# Side-chain changes in a minibinder for a GCN5-related N-acetyltransferase

The target is a GCN5-related N-acetyltransferase from Desulfocurvibacter africanus.

Target sequence: MSAKVACVSTGFSHPHAKALSEPSDSLAARHDLPVDSSASRCLIRSARPEDAEALQAVHTAAVSAVPAHIYPPEILNAWRDSISSLRMSSYMADPGLLFLVARHNGAAVGFGCLEGRLIRAVYVHPGHCRQGFGQALLQALEKTARKNGFKCVFLRASLNAAPFYVRNGYTDLGPGEFDLCADLSMPCRRMAKAV

Starting binder sequence: GFKMAMFALLEKRSPITAEELRNQRKLLIAHMKEVGKRVKSGDNKEKAEKEMDKAKDLMKALKAFAADPKSRKLLEDFKDAMELLIIQLSQ

In silico complex, binder last:
Amino acid sequence: MSAKVACVSTGFSHPHAKALSEPSDSLAARHDLPVDSSASRCLIRSARPEDAEALQAVHTAAVSAVPAHIYPPEILNAWRDSISSLRMSSYMADPGLLFLVARHNGAAVGFGCLEGRLIRAVYVHPGHCRQGFGQALLQALEKTARKNGFKCVFLRASLNAAPFYVRNGYTDLGPGEFDLCADLSMPCRRMAKAV
Amino acid sequence: GFKMAMFALLEKRSPITAEELRNQRKLLIAHMKEVGKRVKSGDNKEKAEKEMDKAKDLMKALKAFAADPKSRKLLEDFKDAMELLIIQLSQ
Repeated sequence: MSAKVACVSTGFSHPHAKALSEPSDSLAARHDLPVDSSASRCLIRSARPEDAEALQAVHTAAVSAVPAHIYPPEILNAWRDSISSLRMSSYMADPGLLFLVARHNGAAVGFGCLEGRLIRAVYVHPGHCRQGFGQALLQALEKTARKNGFKCVFLRASLNAAPFYVRNGYTDLGPGEFDLCADLSMPCRRMAKAV
Repeated sequence: GFKMAMFALLEKRSPITAEELRNQRKLLIAHMKEVGKRVKSGDNKEKAEKEMDKAKDLMKALKAFAADPKSRKLLEDFKDAMELLIIQLSQ
């Protein structure tokens, strides 16, 4: 069984502080292009506060599925614990953030978050990887950034997710770091795409 | 280097200062001189011309933002121009 990898853009420091700041610490979910057409049948809609627990569960599952050799356990643990359902629901109320949920067969299978040009999150539940959900979320975020007048989108991809973004037309701009807490960072790849 | 200086501005959590913009302008001028030599020599000329086009776009966006540093739109235009140049440099 091929390793399924989650791509994450994370790093909400504080919703009010982010209006004019640099892209923060988001890593996106990894997703191979599947032969299965299930992704073309998922419903993508704006996330609502009542989705928060389900989306936290997607985040926890996706990070827990990251192969153990990619990051040390302390990084994986901090990453898994980096967002609560309460914080996620407060981000959904922030007018500067766009949250999308991908639903399939009545369940949340993924989510994405965009702040201006910054893709802050693309997560797919590991049980639903390789079905096009990550690509569908990514394309919806890109379309919104383009409609809002941005010519480029930017993200910091976890090491496990960088290949997913390359397959989706992103350029690897070089190494970066994502701050998980005051004294802990995770290595990532800075990536961008003209939209 | 030039690329890392742009990342520092793109990832900055506080407002970009006038000193930082002046330093970036100096680095961009130096970069444009180097690219211009490659255009004249014909060494990989097509790529060098694309780099020069993006560098000129960045200079325009930088000057506009420096003249109106409270504009959110001009800040985002400046960031777009930096990211597009970095993409060109990374190809």

All structures and outcomes here come from computation, and none was measured in an experiment.

## Design 1: F7I and D80S

Together, F7I and D80S are predicted to be harmless, and the starting sequence remains the parent. Binder F7 rests on target L173 and R190, whereas I7 only grazes L173. S80 gives up the aspartate's salt bridge to target R117 and hydrogen bond to the K151 backbone. The binder shifts, and new contacts, including one from its I87 to target T171, may offset the losses.

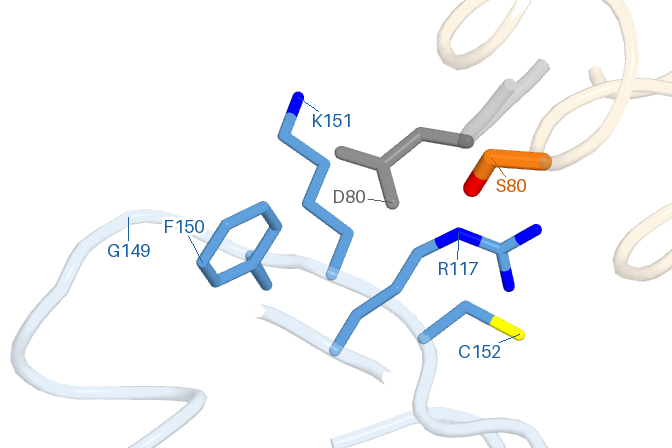
D80S is shown with the old side chain in gray, the new one in orange, and target residues including R117, K151 and C152 in blue. These views use one predicted model apiece and draw its polar contacts as dashes; a bond that most other predictions lack is treated as absent in the text.

## Design 2: A8Q and E11D

With A8Q and E11D, the design is inferior to the parent by the score. Binder position 8 has no lasting contact in either form. D11 keeps the salt bridge to target R190 and adds one to R156, but no longer packs against R190. The longer glutamate may therefore be worth more than an extra charge pair.

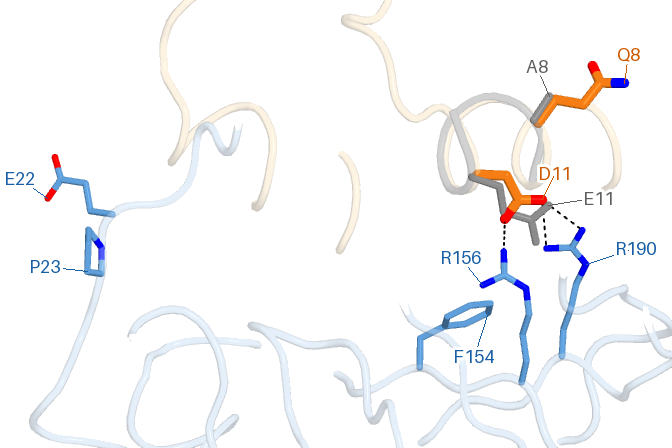
E11D and A8Q appear with target F154, R156 and R190.

## Design 3: L10I and E76N

L10I with E76N is far superior by the score, and this design becomes the parent. In the binder's first helix, I10 reaches target F154, which leucine did not steadily touch, and binder F7 and E11 join it on that ring. In the fourth helix, N76 loses the salt bridge to target R117 but keeps its backbone hydrogen bond to R117 and its contact with F150. Better burial of F154 is a plausible cause, though neither change is tested alone.

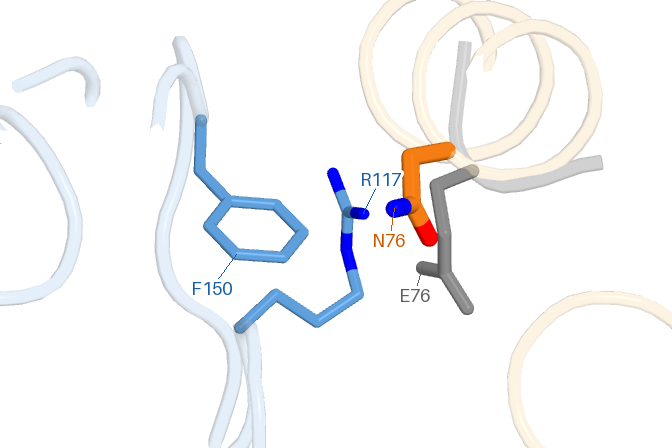
E76N is drawn beside target R117 and F150.

## Design 4: F7Y, R13Y and D80R

The combination of F7Y, R13Y and D80R is predicted to be very harmful. No reliable complex emerges, so only the parent's contacts offer clues. There, binder R13 pairs with target E115, and binder D80 with target R117. The changes remove both pairings and would put a positive charge beside R117, while adding a hydroxyl to the binder ring that lies on target F154 and L173.

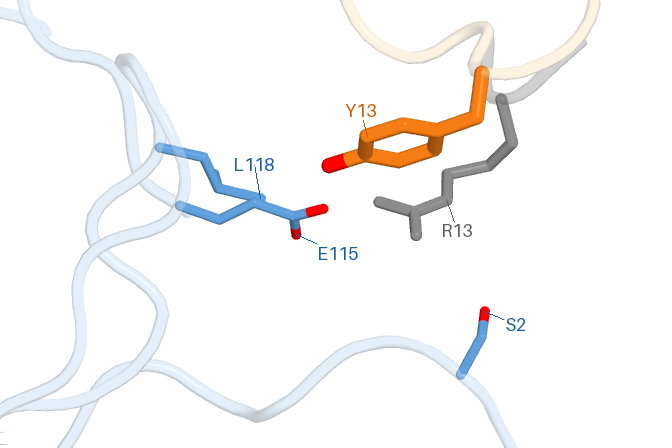
R13Y is laid onto the parent's pose, with target S2, E115 and L118.

## Design 5: E11L and E83W

By the score, E11L with E83W is inferior to the parent. L11 loses both the salt bridge to target R190 and the contact with F154. W83 spreads onto target L173 and A192 but cannot form the glutamate's salt bridge with R117. Binder I10 also leaves target F154, suggesting that wider coverage by tryptophan does not make up for a loosened first helix.

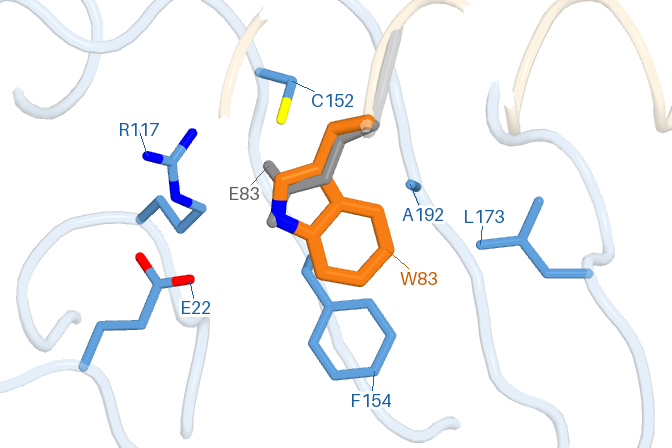
E83W is shown with target R117, C152, F154, L173 and A192, the parent laid onto the new pose.

## Design 6: I10V and K79L

I10V and K79L are predicted to be harmful as a pair. V10 still touches target F154, and L79 lies against target R117 as the lysine did, so the contacts do not explain the decline. Valine, one carbon smaller, may simply cover the ring less well.

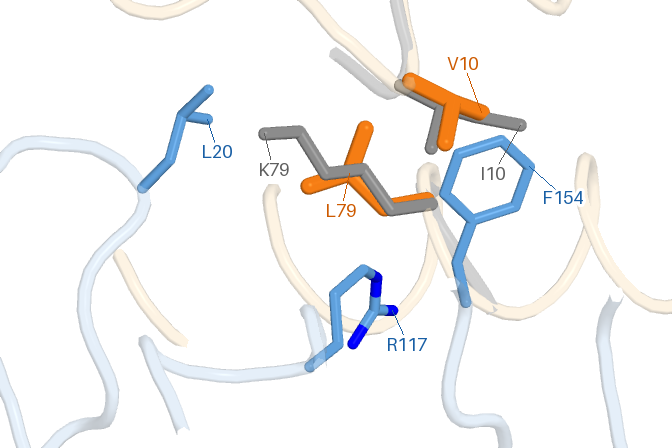
K79L and I10V appear with target L20, R117 and F154, the parent laid onto the new pose.

## Design 7: R13K, D80K and I87M

The design carrying R13K, D80K and I87M is far inferior by the score. Its placement on the target is uncertain. Lysine at binder position 80, like arginine earlier, would face target R117 with a like charge, which makes repulsion a reasonable suspect. M87 could also disturb the fit that isoleucine has against target T171, A192 and K193.

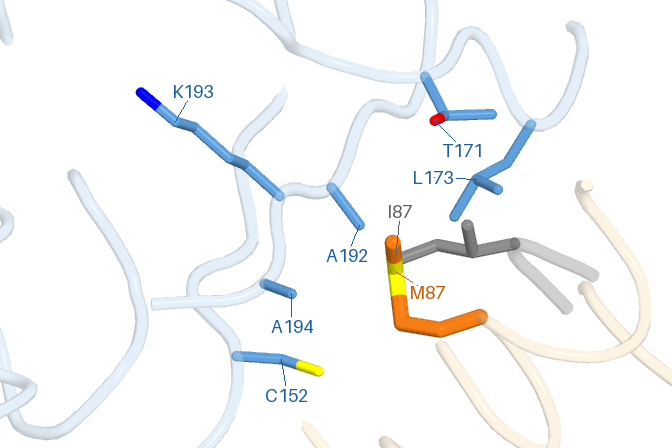
I87M is drawn with target T171, A192, K193 and their neighbours.

## Design 8: I10W and K79R

Pairing I10W with K79R is predicted to be severely harmful. The model finds no dependable arrangement of the two chains. Tryptophan may be too large for the place that binder I10 occupies on target F154. R79 keeps the lysine's charge and looks the milder change, although this design cannot separate them.

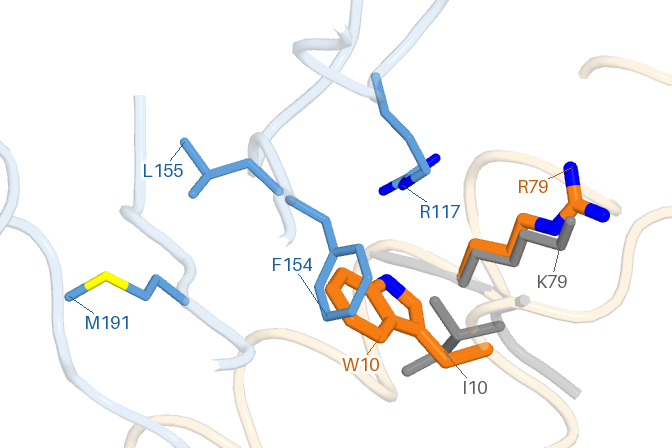
I10W and K79R are laid onto the parent's pose, with target R117, F154, L155 and M191.

## Design 9: K79E and E83R

Swapping charges through K79E and E83R gives a design that is inferior by the score. E79 forms salt bridges with target K18 and R117, while R83 turns an attraction to R117 into a close approach of like charges. The binder shifts, and its F7, I10 and E11 all leave target F154. The new charge pairs apparently do not repay these costs.

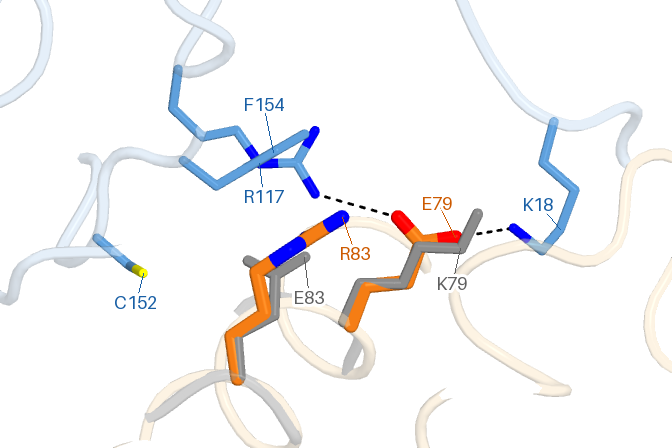
E83R and K79E appear with target K18, R117, C152 and F154, the parent laid onto the new pose.

## Design 10: A18S and P69K

A18S and P69K leave the score essentially level and are not carried forward. Binder position 18 is in the second helix and position 69 is in a loop. Neither engages the target before or after, which fits the lack of effect.

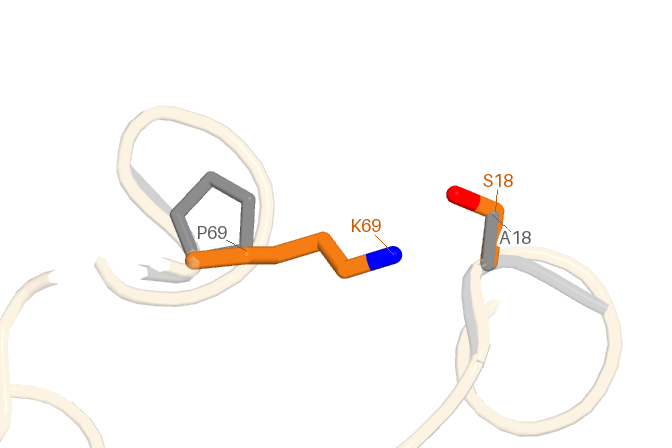
A18S and P69K are shown with the parent laid onto the new pose and no target residue near enough to draw.

## Design 11: I10Y and D80Q

I10Y with D80Q is far inferior to the parent by the score. There is no trustworthy pose to inspect. Tyrosine, like tryptophan, may crowd target F154, while glutamine removes the charge that pairs with target R117 and may upset the hydrogen bonds to the backbone of K151 and C152. Either change could be responsible.

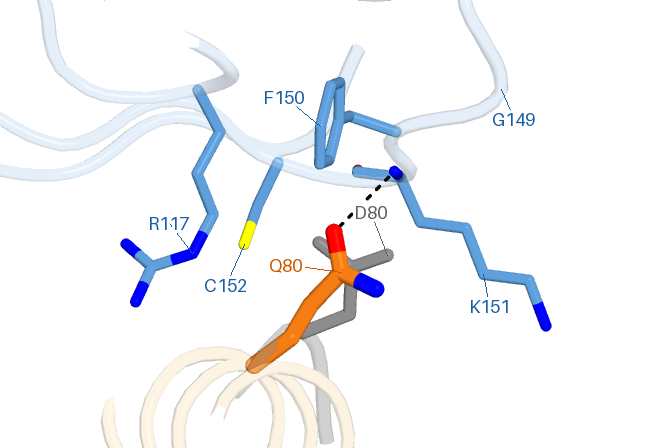
D80Q is drawn with target R117 and the stretch from G149 to C152.

## Design 12: N44D, D77E and E83M

N44D, D77E and E83M are predicted to be helpful together, and all three pass into the new parent. Only position 83 holds a steady contact with the target. Methionine gives up the salt bridge to target R117, keeps C152 and F154, and adds A192. Binder S90 gains target L173, while binder F7 and I10 lose F154. A nonpolar side chain probably suits this hydrophobic strand surface, though the other two changes may contribute.

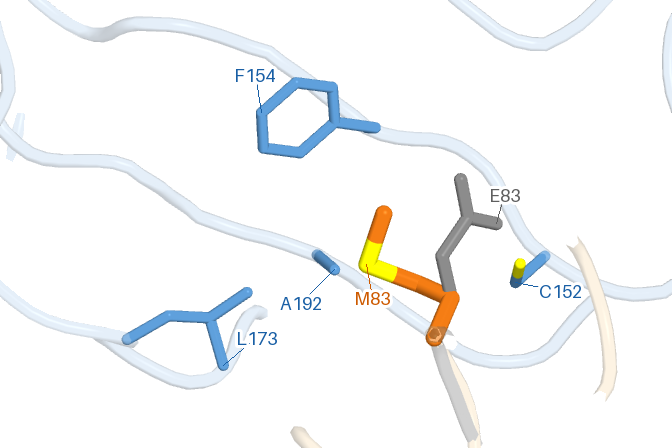
E83M appears with target C152, F154, L173 and A192, the previous parent laid onto the new pose.

## Design 13: M83V and I86L

With M83V and I86L, the design is superior by the score and takes over as parent. V83 touches only target C152, and L86 keeps the isoleucine's contact with target L173. Binder F7 and I10 return to target F154, and binder D80 settles against C152. The compact valine may leave the first helix room to reach the ring, but its share cannot be separated from that of L86.

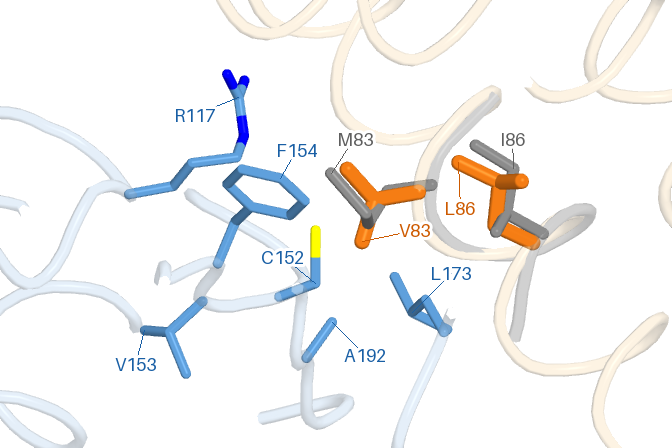
M83V and I86L are shown among target C152, F154, L173 and A192.

## Design 14: H31Q, V83I and S90N

The set H31Q, V83I and S90N is predicted to be harmless, and the parent stays. I83 adds a contact with target F154 and N90 one with L173, while binder K79 leaves target R117. Q31 makes no steady contact. Position 83 seems to accept either small branched side chain, with no evident reward for the added contacts.

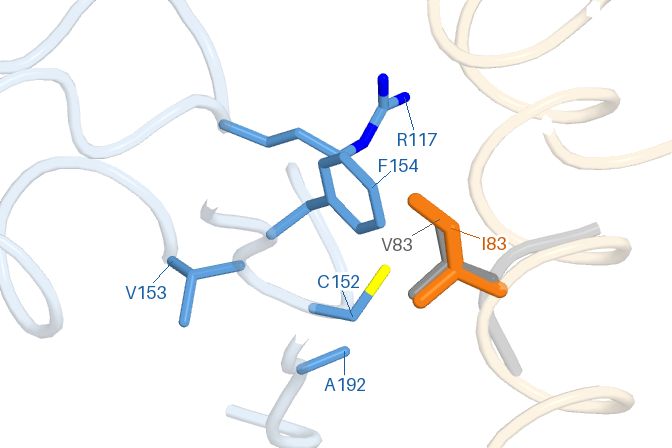
V83I is drawn with target R117, C152, F154 and A192.

## Design 15: R13A, L84R and S90N

R13A, L84R and S90N make the design inferior by the score. Alanine removes the binder loop's contact with target H14 and its salt bridge to E115. R84 touches target C152 instead of A194, and binder D80 loses target F150. Since S90N also appears in a harmless combination, the other two changes are the likelier causes.

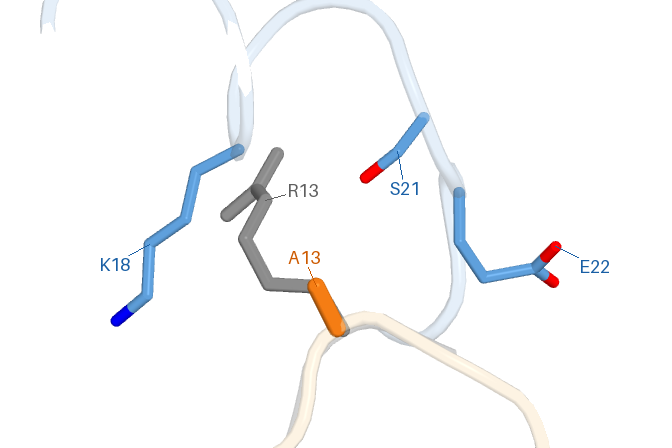
R13A appears with target K18, S21 and E22, the parent laid onto the new pose.

## Design 16: R13N, N76D and K79R

The score hardly moves with R13N, N76D and K79R, and none is kept. N13 loses the salt bridge to target E115 but also escapes the like charge of R120. D76 gains a salt bridge to target R117, while R79 brings a positive charge close to it. These effects may cancel, or each may be small.

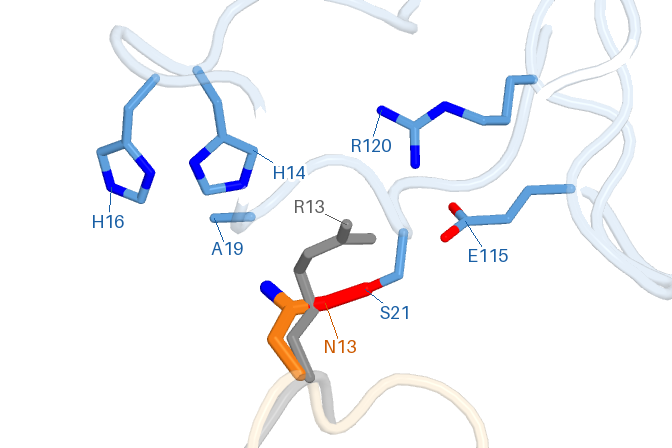
R13N is shown with target H14, H16, E115 and R120.

## Design 17: I10L, V83Y and I87Y

Combining I10L, V83Y and I87Y is predicted to be very harmful. As in the starting binder, L10 has no stable hold on the target, and binder F7 and E11 lose target F154 too. Y83 now lies on that ring, possibly displacing the first helix. Y87 touches target T171 in place of A192 and K193, suggesting that it is too bulky for the isoleucine's site.

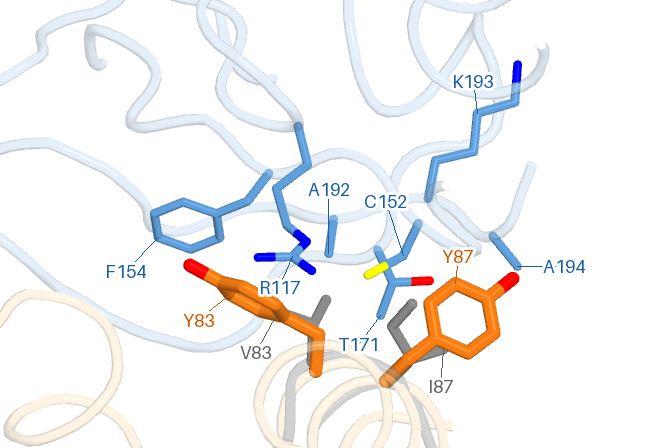
I87Y and V83Y are drawn with target C152, F154, T171, A192 and K193.

## Design 18: R13N and K79W

R13N with K79W is inferior to the parent by the score. N13 only brushes the target around H14, and W79 lies across target R117 and L118. Binder D80 loses its salt bridge to R117, binder N76 hydrogen-bonds to R117 differently, and binder L84 leaves target A194. R13N is tolerated in design 16, so the tryptophan is the likelier cause, although the accompanying changes differ.

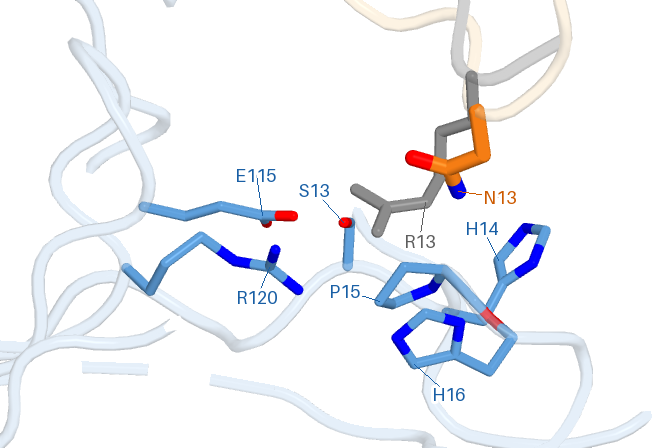
R13N appears with target S13, H14, H16, E115 and R120.

## The best design and what the target wants

Design 13 is the best overall, far superior to the start by the score and with a confidently predicted interface. It carries L10I, N44D, E76N, D77E, E83V and I86L.

Final binder sequence: GFKMAMFALIEKRSPITAEELRNQRKLLIAHMKEVGKRVKSGDDKEKAEKEMDKAKDLMKALKAFAADPKSRKLLNEFKDAMVLLLIQLSQ

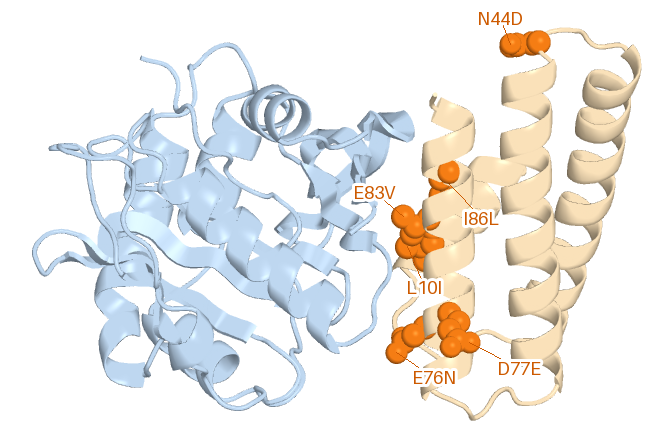
The whole final complex shows the target in pale blue and the binder in pale orange, with side chains that differ from the start as orange spheres.

The predictions favor two binder helices sharing a hydrophobic patch on the target's strands, with acidic residues meeting the arginines around it. On the first helix, F7, I10 and E11 gather on target F154, and E11 also pairs with target R190. Isoleucine looks best at position 10 and glutamate at 11, although every comparison involves other changes.

On the fourth helix, the predictions favor valine or isoleucine at 83 against target C152. They also favor aliphatic side chains at 84, 86 and 87, with L84 on target A194, L86 on L173, and I87 on A192 and K193. Binder D80 engages target R117 and the K151 backbone, though serine is tolerated in one shifted pose. Position 76 appears to accept asparagine or aspartate, and 79 lysine or arginine.

The predictions argue against aromatic bulk at binder positions 10, 79, 83 and 87, and against positive charge at 80, 83 and 84. Extra salt bridges or contacts are no assurance of a better design, particularly when they come with the loss of the first helix's packing on target F154.